The target was an SRPBCC family protein from Psychrobacillus, possibly a single domain of it: MKNDTEIVQIKKDLHVESSIDIVWNAWMNNNIVSQWFAPTAIIDPCIGGKYELYFIHGNLKQMNTKGCKIIDLVERQKLMFTWKAPDSFAEIINVEDNLTIIEITLEEIETNLTKINLIHSGFSKTEDWNEAFSWHDNAWTSVLSSLKSELEKGNGDLCCEPLEEKN

The starting binder was a nanobody (VHH) of 118 residues: QVKLEESGGGLVQAGGSLRLSCAASGRNFSLYEMGWFRQTPGKERELVAAISPFGSKTHYADSVKGRFTISRDNAKSTVYLQMNSLKPEDTAVYYCAAESLMTGRTYWGPGTQVTVSS

Structure prediction before any mutation:
């Protein structure tokens, strides 16, 4: 019988000097998500609704989570959605039965201090998944730092480089 | 890609209780909204109860509110229907259903007979 405590997961936490309502909205409002997470987001805030992120400006075919859905939603407390990995991992991970899951939980520490917990789960132990795990572990650190900077200073730093505007 | 099998049906006296179980096989049970439907001969299937993937939201038909409780155990890939205060009009074949949040496709079990005698 499997030991449930050996499930491979990425776990991150972060304190943000912002209210829980503002932090919640930063995950649920595509206009805010686009300032810190991905240049384009399509979010329908209900269970079964879209949670799609497009990491390359002007390119809707590559480096996106198209088809991903919200699978649990408890307002101001918990958001869970399916995930798709970068294209280099897609053959193994981005298959419908193999999608990984992001869980975000929020805890109000004080009126203007919110703790964010992130769990990214569903990684297999096989060697192909080890590289994807490491990539995401590093990426989530950068993504959460971007969120904190956006909410505290207005200085989001999108983790994927946007395509340059032609002018 | 999910297969469902109900159990726990049978014959029960009015006012009694039954607990239905539905075992799911296949990957990613947590990506499915689960539900129970029932059908009497000559009528369309009707929704009895539904539960979101992690149980945060439930829905019940008005005819069963307060008497029936849907629950799920994702670790066991199983959904349950606790049926209390059963009435003769609850007699039906009960079907487990799974709806994929990813595709919208619905999968059905073969059904289990519940018969409530007066």
């Amino acid at each position: 019988m499997k030991n449930d405590t050996e499930i491979v997961q990425i776990k991150k936490d972060l304190h943000v000097e912002s209210s829980i309502d503002i932090v919640w909205n930063a995950w649920m409002n595509n206009n805010i998500v686009s300032q810190w997470f991905a240049p384009t987001a399509i979010i329908d805030p209900c269970i079964g609704g879209k949670y799609e992120l497009y990491f390359i400006h002007g390119n809707l075919k590559q480096m996106n989570t198209k088809g991903c859905k919200i699978i649990d939603l408890v307002e101001r407390q918990k958001l869970m959605f399916t995930w798709k990995a970068p294209d280099s991992f897609a053959e193994i991970i981005n298959v419908e039965d193999n999608l990984t899951i992001i869980e975000i939980t929020l805890e109000e520490i004080e009126t203007n201090l919110t703790k964010i917990n992130l769990i990214h789960s569903g990684f297999s132990k096989t060697e192909d998944w080890n590289e994807a795990f490491s990539w995401h572990d590093n990426a989530w650190t950068s993504v959460l730092s971007s969120l904190k900077s956006e909410l505290e200073k207005g200085n989001g730093d999108l983790c994927c480089e946007p395509l340059e505007e032609k002018n | 890609q999910v297969k469902l099998e109900e159990s726990g049906g049978g014959l029960v006296q009015a006012g009694g209780s039954l607990r239905l179980s539905c075992a799911a096989s296949g990957r990613n049970f947590s990506l499915y909204e689960m539900g129970w439907f029932r059908q009497t001969p000559g009528k369309e299937r009707e929704l009895v109860a539904a539960i979101s993937p992690f149980g945060s939201k439930t829905h019940y038909a008005d005819s069963v509110k307060g008497r029936f409780t849907i629950s799920r155990d994702n670790a066991k890939s199983t959904v349950y229907l606790q049926m209390n205060s059963l009435k003769p009009e609850d007699t039906a074949v009960y079907y487990c259903a799974a709806e994929s949040l990813m595709t919208g496709r619905t999968y059905w079990g073969p059904g289990t007979q519940v018969t409530v005698s007066s």

The site on the target comprised strand residues K69 to V74, M80 and I101, and loop residues I47, G48, G67 and V95 to L99. Numbering was sequential along each chain, not by an antibody scheme. Every structure and binding outcome here was computed, and nothing was measured. Each variant was compared with the parent sequence, the best design up to that point, and all swaps were in the binder.

The first variant was S30V+L101G. In CDR1, S30 had grazed target I71 and I101, while L101 in CDR3 had packed against target I47, G48 and I71 and hydrogen-bonded through its backbone to K69. The variant scored far below the parent sequence and could not be placed reliably on the target. Glycine probably left a hydrophobic patch uncovered, though S30V may have contributed.

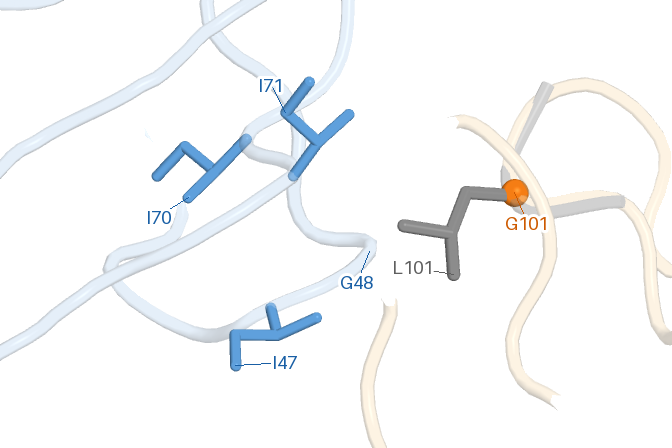
L101G, overlaid on the earlier pose, near target I47, G48, I70 and I71, with the old side chain gray, the new one orange and target residues blue. Here and below, any dashes link polar atoms that lie close in one sampled model; a bond that most other predictions lack is treated as absent in the text.

S56G+L101I altered the same leucine along with S56 in CDR2, which had hydrogen-bonded to target D72. The modelled interaction got weaker, and its geometry was uncertain. Isoleucine kept the hydrophobic character with a different branching, but glycine had no hydroxyl to offer the aspartate.

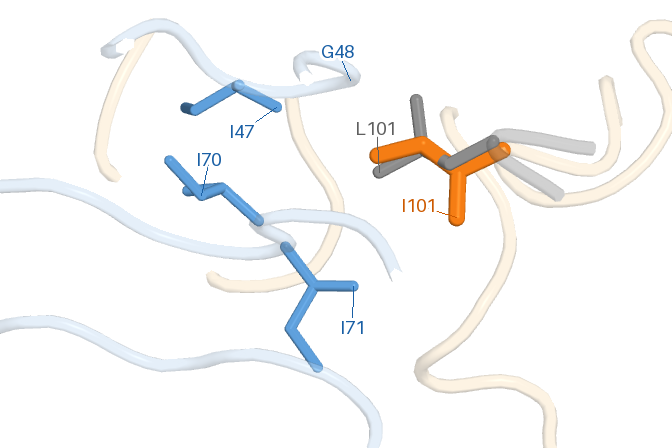
L101I beside target I47, G48, I70 and I71.

In S52Y+S100Y, tyrosines replaced S52 in CDR2, which had brushed target I47, and S100 in CDR3, which had no steady contact. This pair was predicted to impair binding and gave no dependable pose. One or both rings may have been too bulky for the space a serine occupied.

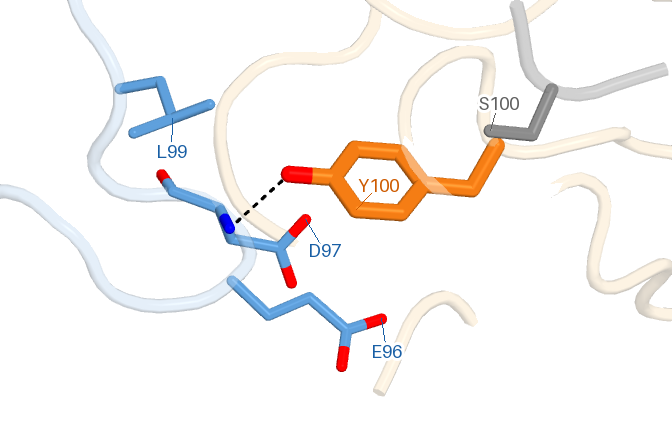
S100Y near target E96, D97 and L99.

S56G alone removed the hydroxyl that had bonded to target D72. It scored far below the parent sequence, with no trustworthy binding mode. The lost hydrogen bond, perhaps with a more flexible CDR2, was the likely cause. The contacts did not explain why the loss had been smaller alongside L101I.

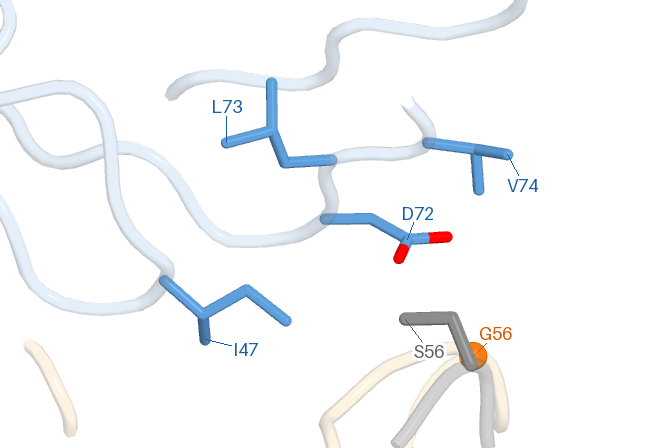
S56G with target I47, D72, L73 and V74.

S30D+S56G+L101M+M102F changed the serine near target I71, the serine bonded to D72, the leucine on the hydrophobic patch and M102, which had rested against target K69 and T82. The modelled interaction became much weaker and the pose was unresolved. S56G had been costly by itself, so little could be concluded about the other swaps.

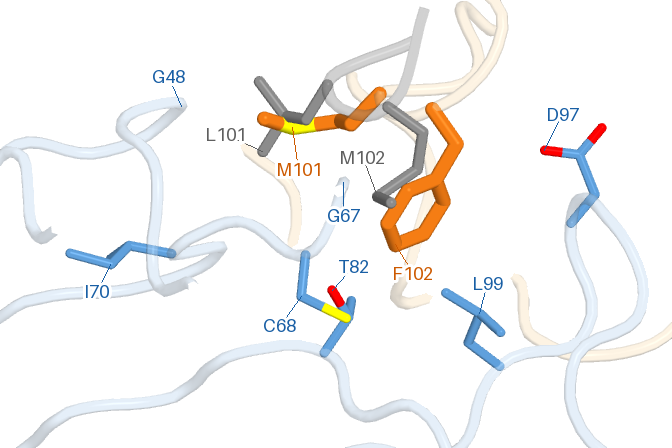
M102F and L101M among target G48, G67, C68, I70, T82, D97 and L99.

S100V exchanged a serine with no lasting target contact for a branched, nonpolar residue. It was predicted to impair binding severely, leaving the nanobody's position uncertain. The parent's contacts offered no explanation, although a small polar residue may have suited the shape of CDR3 or the nearby acidic target loop.

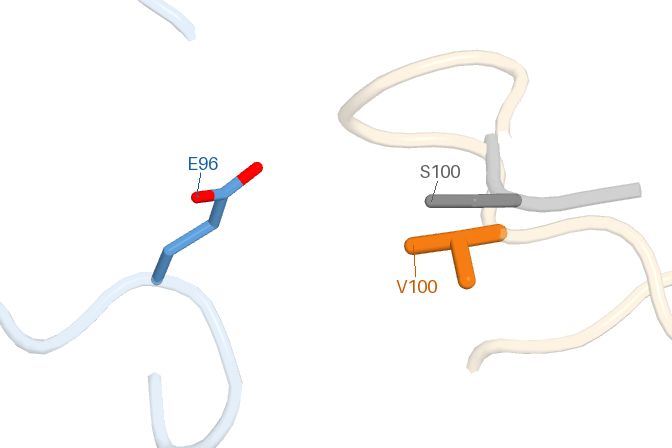
S100V near target E96.

S30L+P53Y enlarged residues at the edge of the contact: S30 had lightly touched target I71 and I101, and P53 in CDR2 had skimmed I47 and I71. The variant scored far below the parent sequence and produced no convincing complex. Crowding was plausible, as was a change in CDR2 shape without its proline.

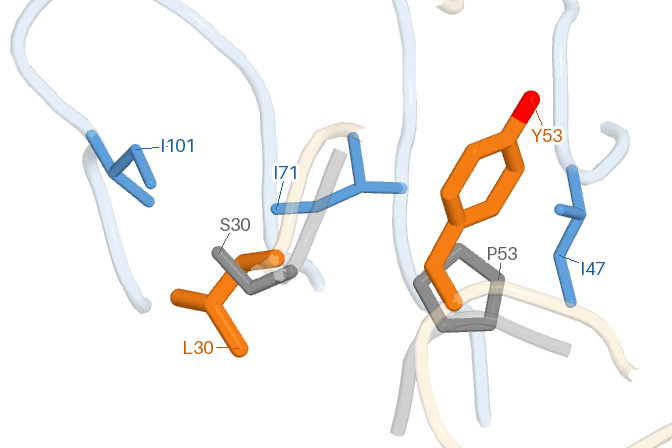
S30L and P53Y facing target I47, I71 and I101.

R27M replaced a CDR1 arginine that had hydrogen-bonded to target N98. The modelled interaction got stronger, and this variant became the parent sequence. M27 made no steady contact, but binder L31 now packed against target D97. The arginine's bond was evidently dispensable, and its removal may have let CDR1 settle differently against the target loop.

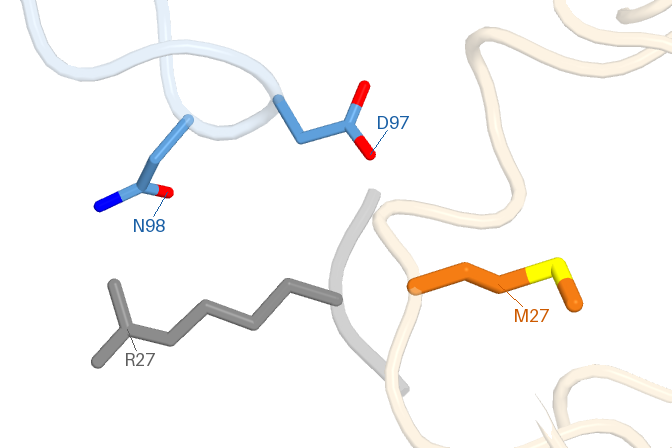
R27M near target D97 and N98.

L31E+S52L+L101G+M102V touched all three CDRs. L31 had packed on target I71 and D97, S52 had grazed I47, L101 had covered I47, G48 and I71, and M102 had lain against K69 and T82. The result scored far below the new parent sequence, with no reliable placement. Lost leucine packing and a carboxylate close to D97 were both possible causes.

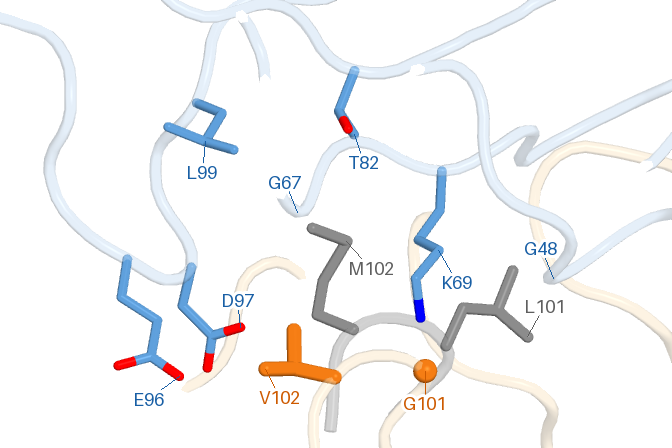
M102V and L101G, overlaid on the earlier pose, near target G48, G67, K69, T82, E96, D97 and L99.

Y32W+K57F replaced Y32 in CDR1, hydrogen-bonded to target D97, and K57 in CDR2, packed against target I47. The modelled interaction got much weaker, and no pose could be trusted. Tryptophan lacked the tyrosine hydroxyl, and phenylalanine was wider and stiffer than lysine, so either could have disturbed the fit.

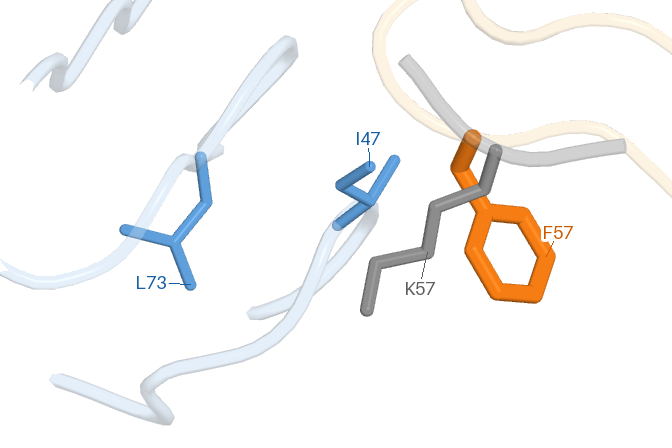
K57F beside target I47 and L73.

S30N+L101P+M102W+T106L combined a swap at the serine bordering target I71 with changes in CDR3. There, L101 had supplied packing and the backbone bond to target K69, M102 had contacted K69 and T82, and T106 had no regular partner. The set was predicted to impair binding greatly, and the complex was ill-defined. Proline, which restricts the backbone and lacks an amide hydrogen, was a reasonable suspect but was not tested alone.

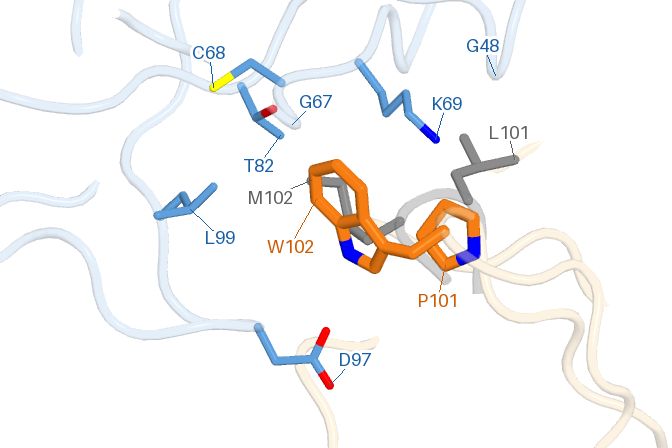
M102W and L101P, overlaid on the earlier pose, near target G48, G67, C68, K69, T82, D97 and L99.

L31T+L101P replaced the leucines that had both packed on target I71, with L31 also reaching D97 and L101 bonding to K69. It scored far below the parent sequence and could not be positioned with confidence. Both swaps shortened the side chains covering I71, and proline may again have distorted CDR3.

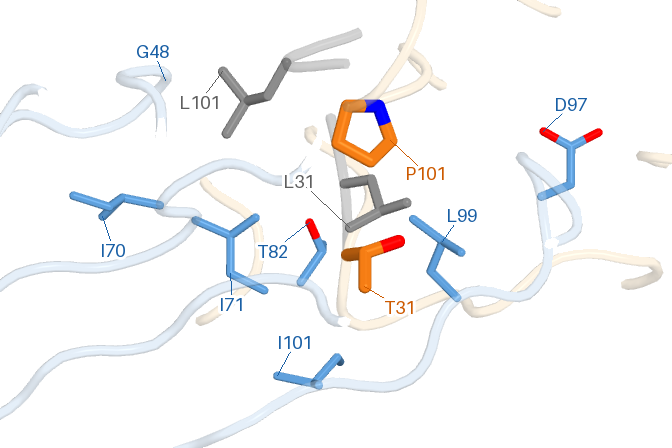
L101P and L31T with target G48, I70, I71, T82, D97, L99 and I101.

In S52Y+S56N+M102H+T103K, the outgoing S52 and T103 had lightly touched target I47 and E96, respectively, while S56 had bonded to D72 and M102 had packed on K69 and T82. The modelled interaction was much weaker, with an indeterminate pose. Asparagine can donate hydrogen bonds, but its greater length may not have matched D72, and tyrosine may have crowded position 52.

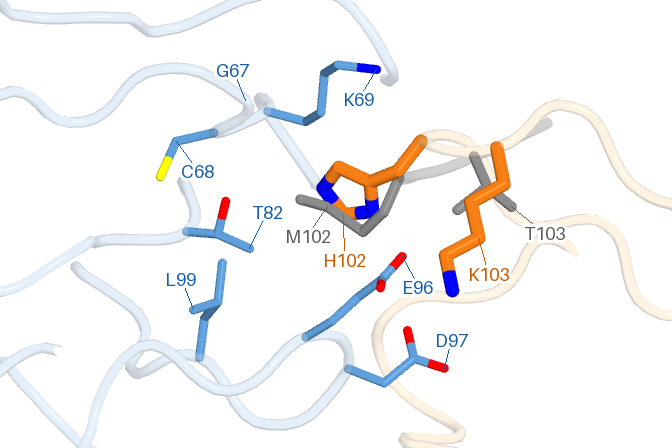
M102H and T103K, overlaid on the earlier pose, near target G67, C68, K69, T82, E96, D97 and L99.

S30N+K57A changed the serine that had grazed target I71 and the lysine that had packed on target I47. It scored above the parent sequence and took its place. N30 lightly touched target I71 and I101, and A57 only brushed I47. Elsewhere, binder N28 gained a hydrogen bond and packing with target N98, which binder L31 now also contacted. These gains in CDR1 suggested a role for N30, but the swaps were not separated.

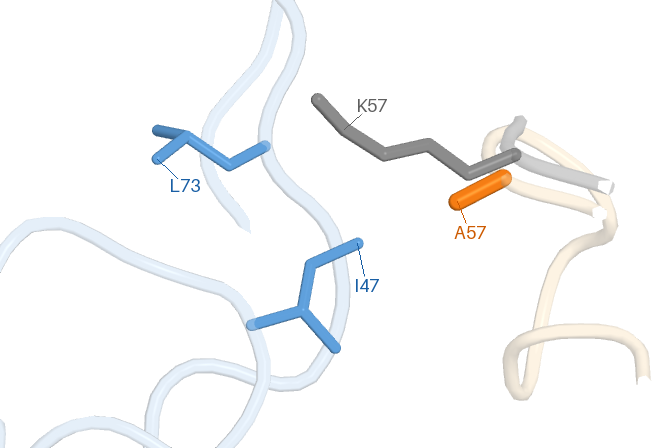
K57A beside target I47 and L73.

L31N+Y32K+A57K+M102E restored the lysine where A57 had brushed target I47, and changed the residues around target D97. L31 had packed on I71, D97, N98 and I101, Y32 had bonded to and packed on D97, and M102 had contacted K69, T82 and D97. The combination was predicted to improve binding and was kept. N31 hydrogen-bonded to the side chain and backbone of D97, K32 formed a salt bridge with it, and K57 packed on I47 again. E102 bonded to the D97 backbone and packed on D97 and L99, while binder N28 traded its packing on N98 for a bond to the D97 backbone. This polar network probably outweighed the lost hydrophobic contact and the like charges of E102 and D97, although no single swap could be credited.

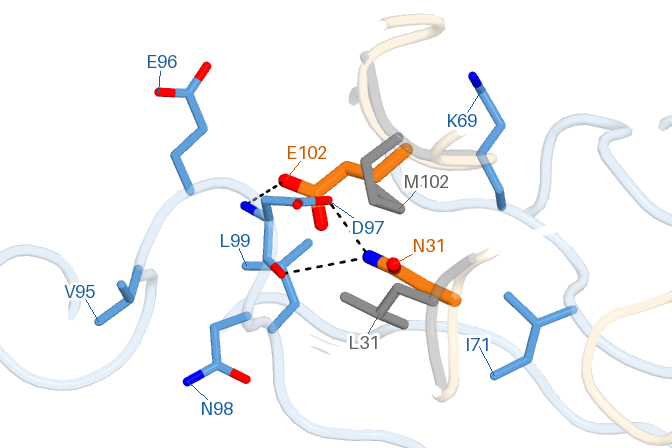
M102E and L31N with target K69, I71 and V95 to L99.

That variant was the best overall, scoring far above the starting design with a confidently predicted interface. It carried R27M+S30N+L31N+Y32K+M102E: QVKLEESGGGLVQAGGSLRLSCAASGMNFNNKEMGWFRQTPGKERELVAAISPFGSKTHYADSVKGRFTISRDNAKSTVYLQMNSLKPEDTAVYYCAAESLETGRTYWGPGTQVTVSS

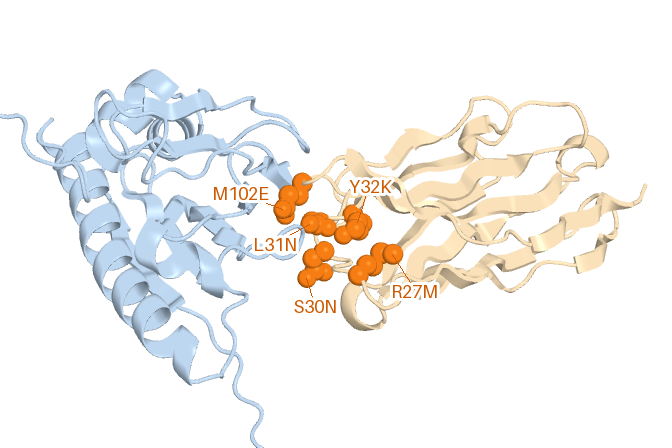
The final complex, with the target pale blue, the binder pale orange and side chains that differ from the start as orange spheres.

The predictions favored a binder that combined hydrophobic packing with polar recognition. Binder F54, never varied, lay on target I71, D72 and M80, while L101 covered G48 and I71 and bonded through its backbone to K69. Small S52 and the long chain of K57 met target I47, although alanine was tolerated at position 57. Target D72 was best served by the hydroxyl of S56. The target's D97 and N98 loop suited polar partners: asparagines at binder positions 28 and 31, a positive charge at 32, serine at 100 and a backbone-bonding glutamate at 102, with T103 packed alongside. Position 27 did better with methionine than arginine, despite making no steady contact.

The clearest swaps to avoid were S56G and S100V, each strongly disfavored alone. Every variant that replaced L101, enlarged S52 or P53, or introduced an aromatic residue also scored lower, but those changes always came with others, so the case against each was less certain.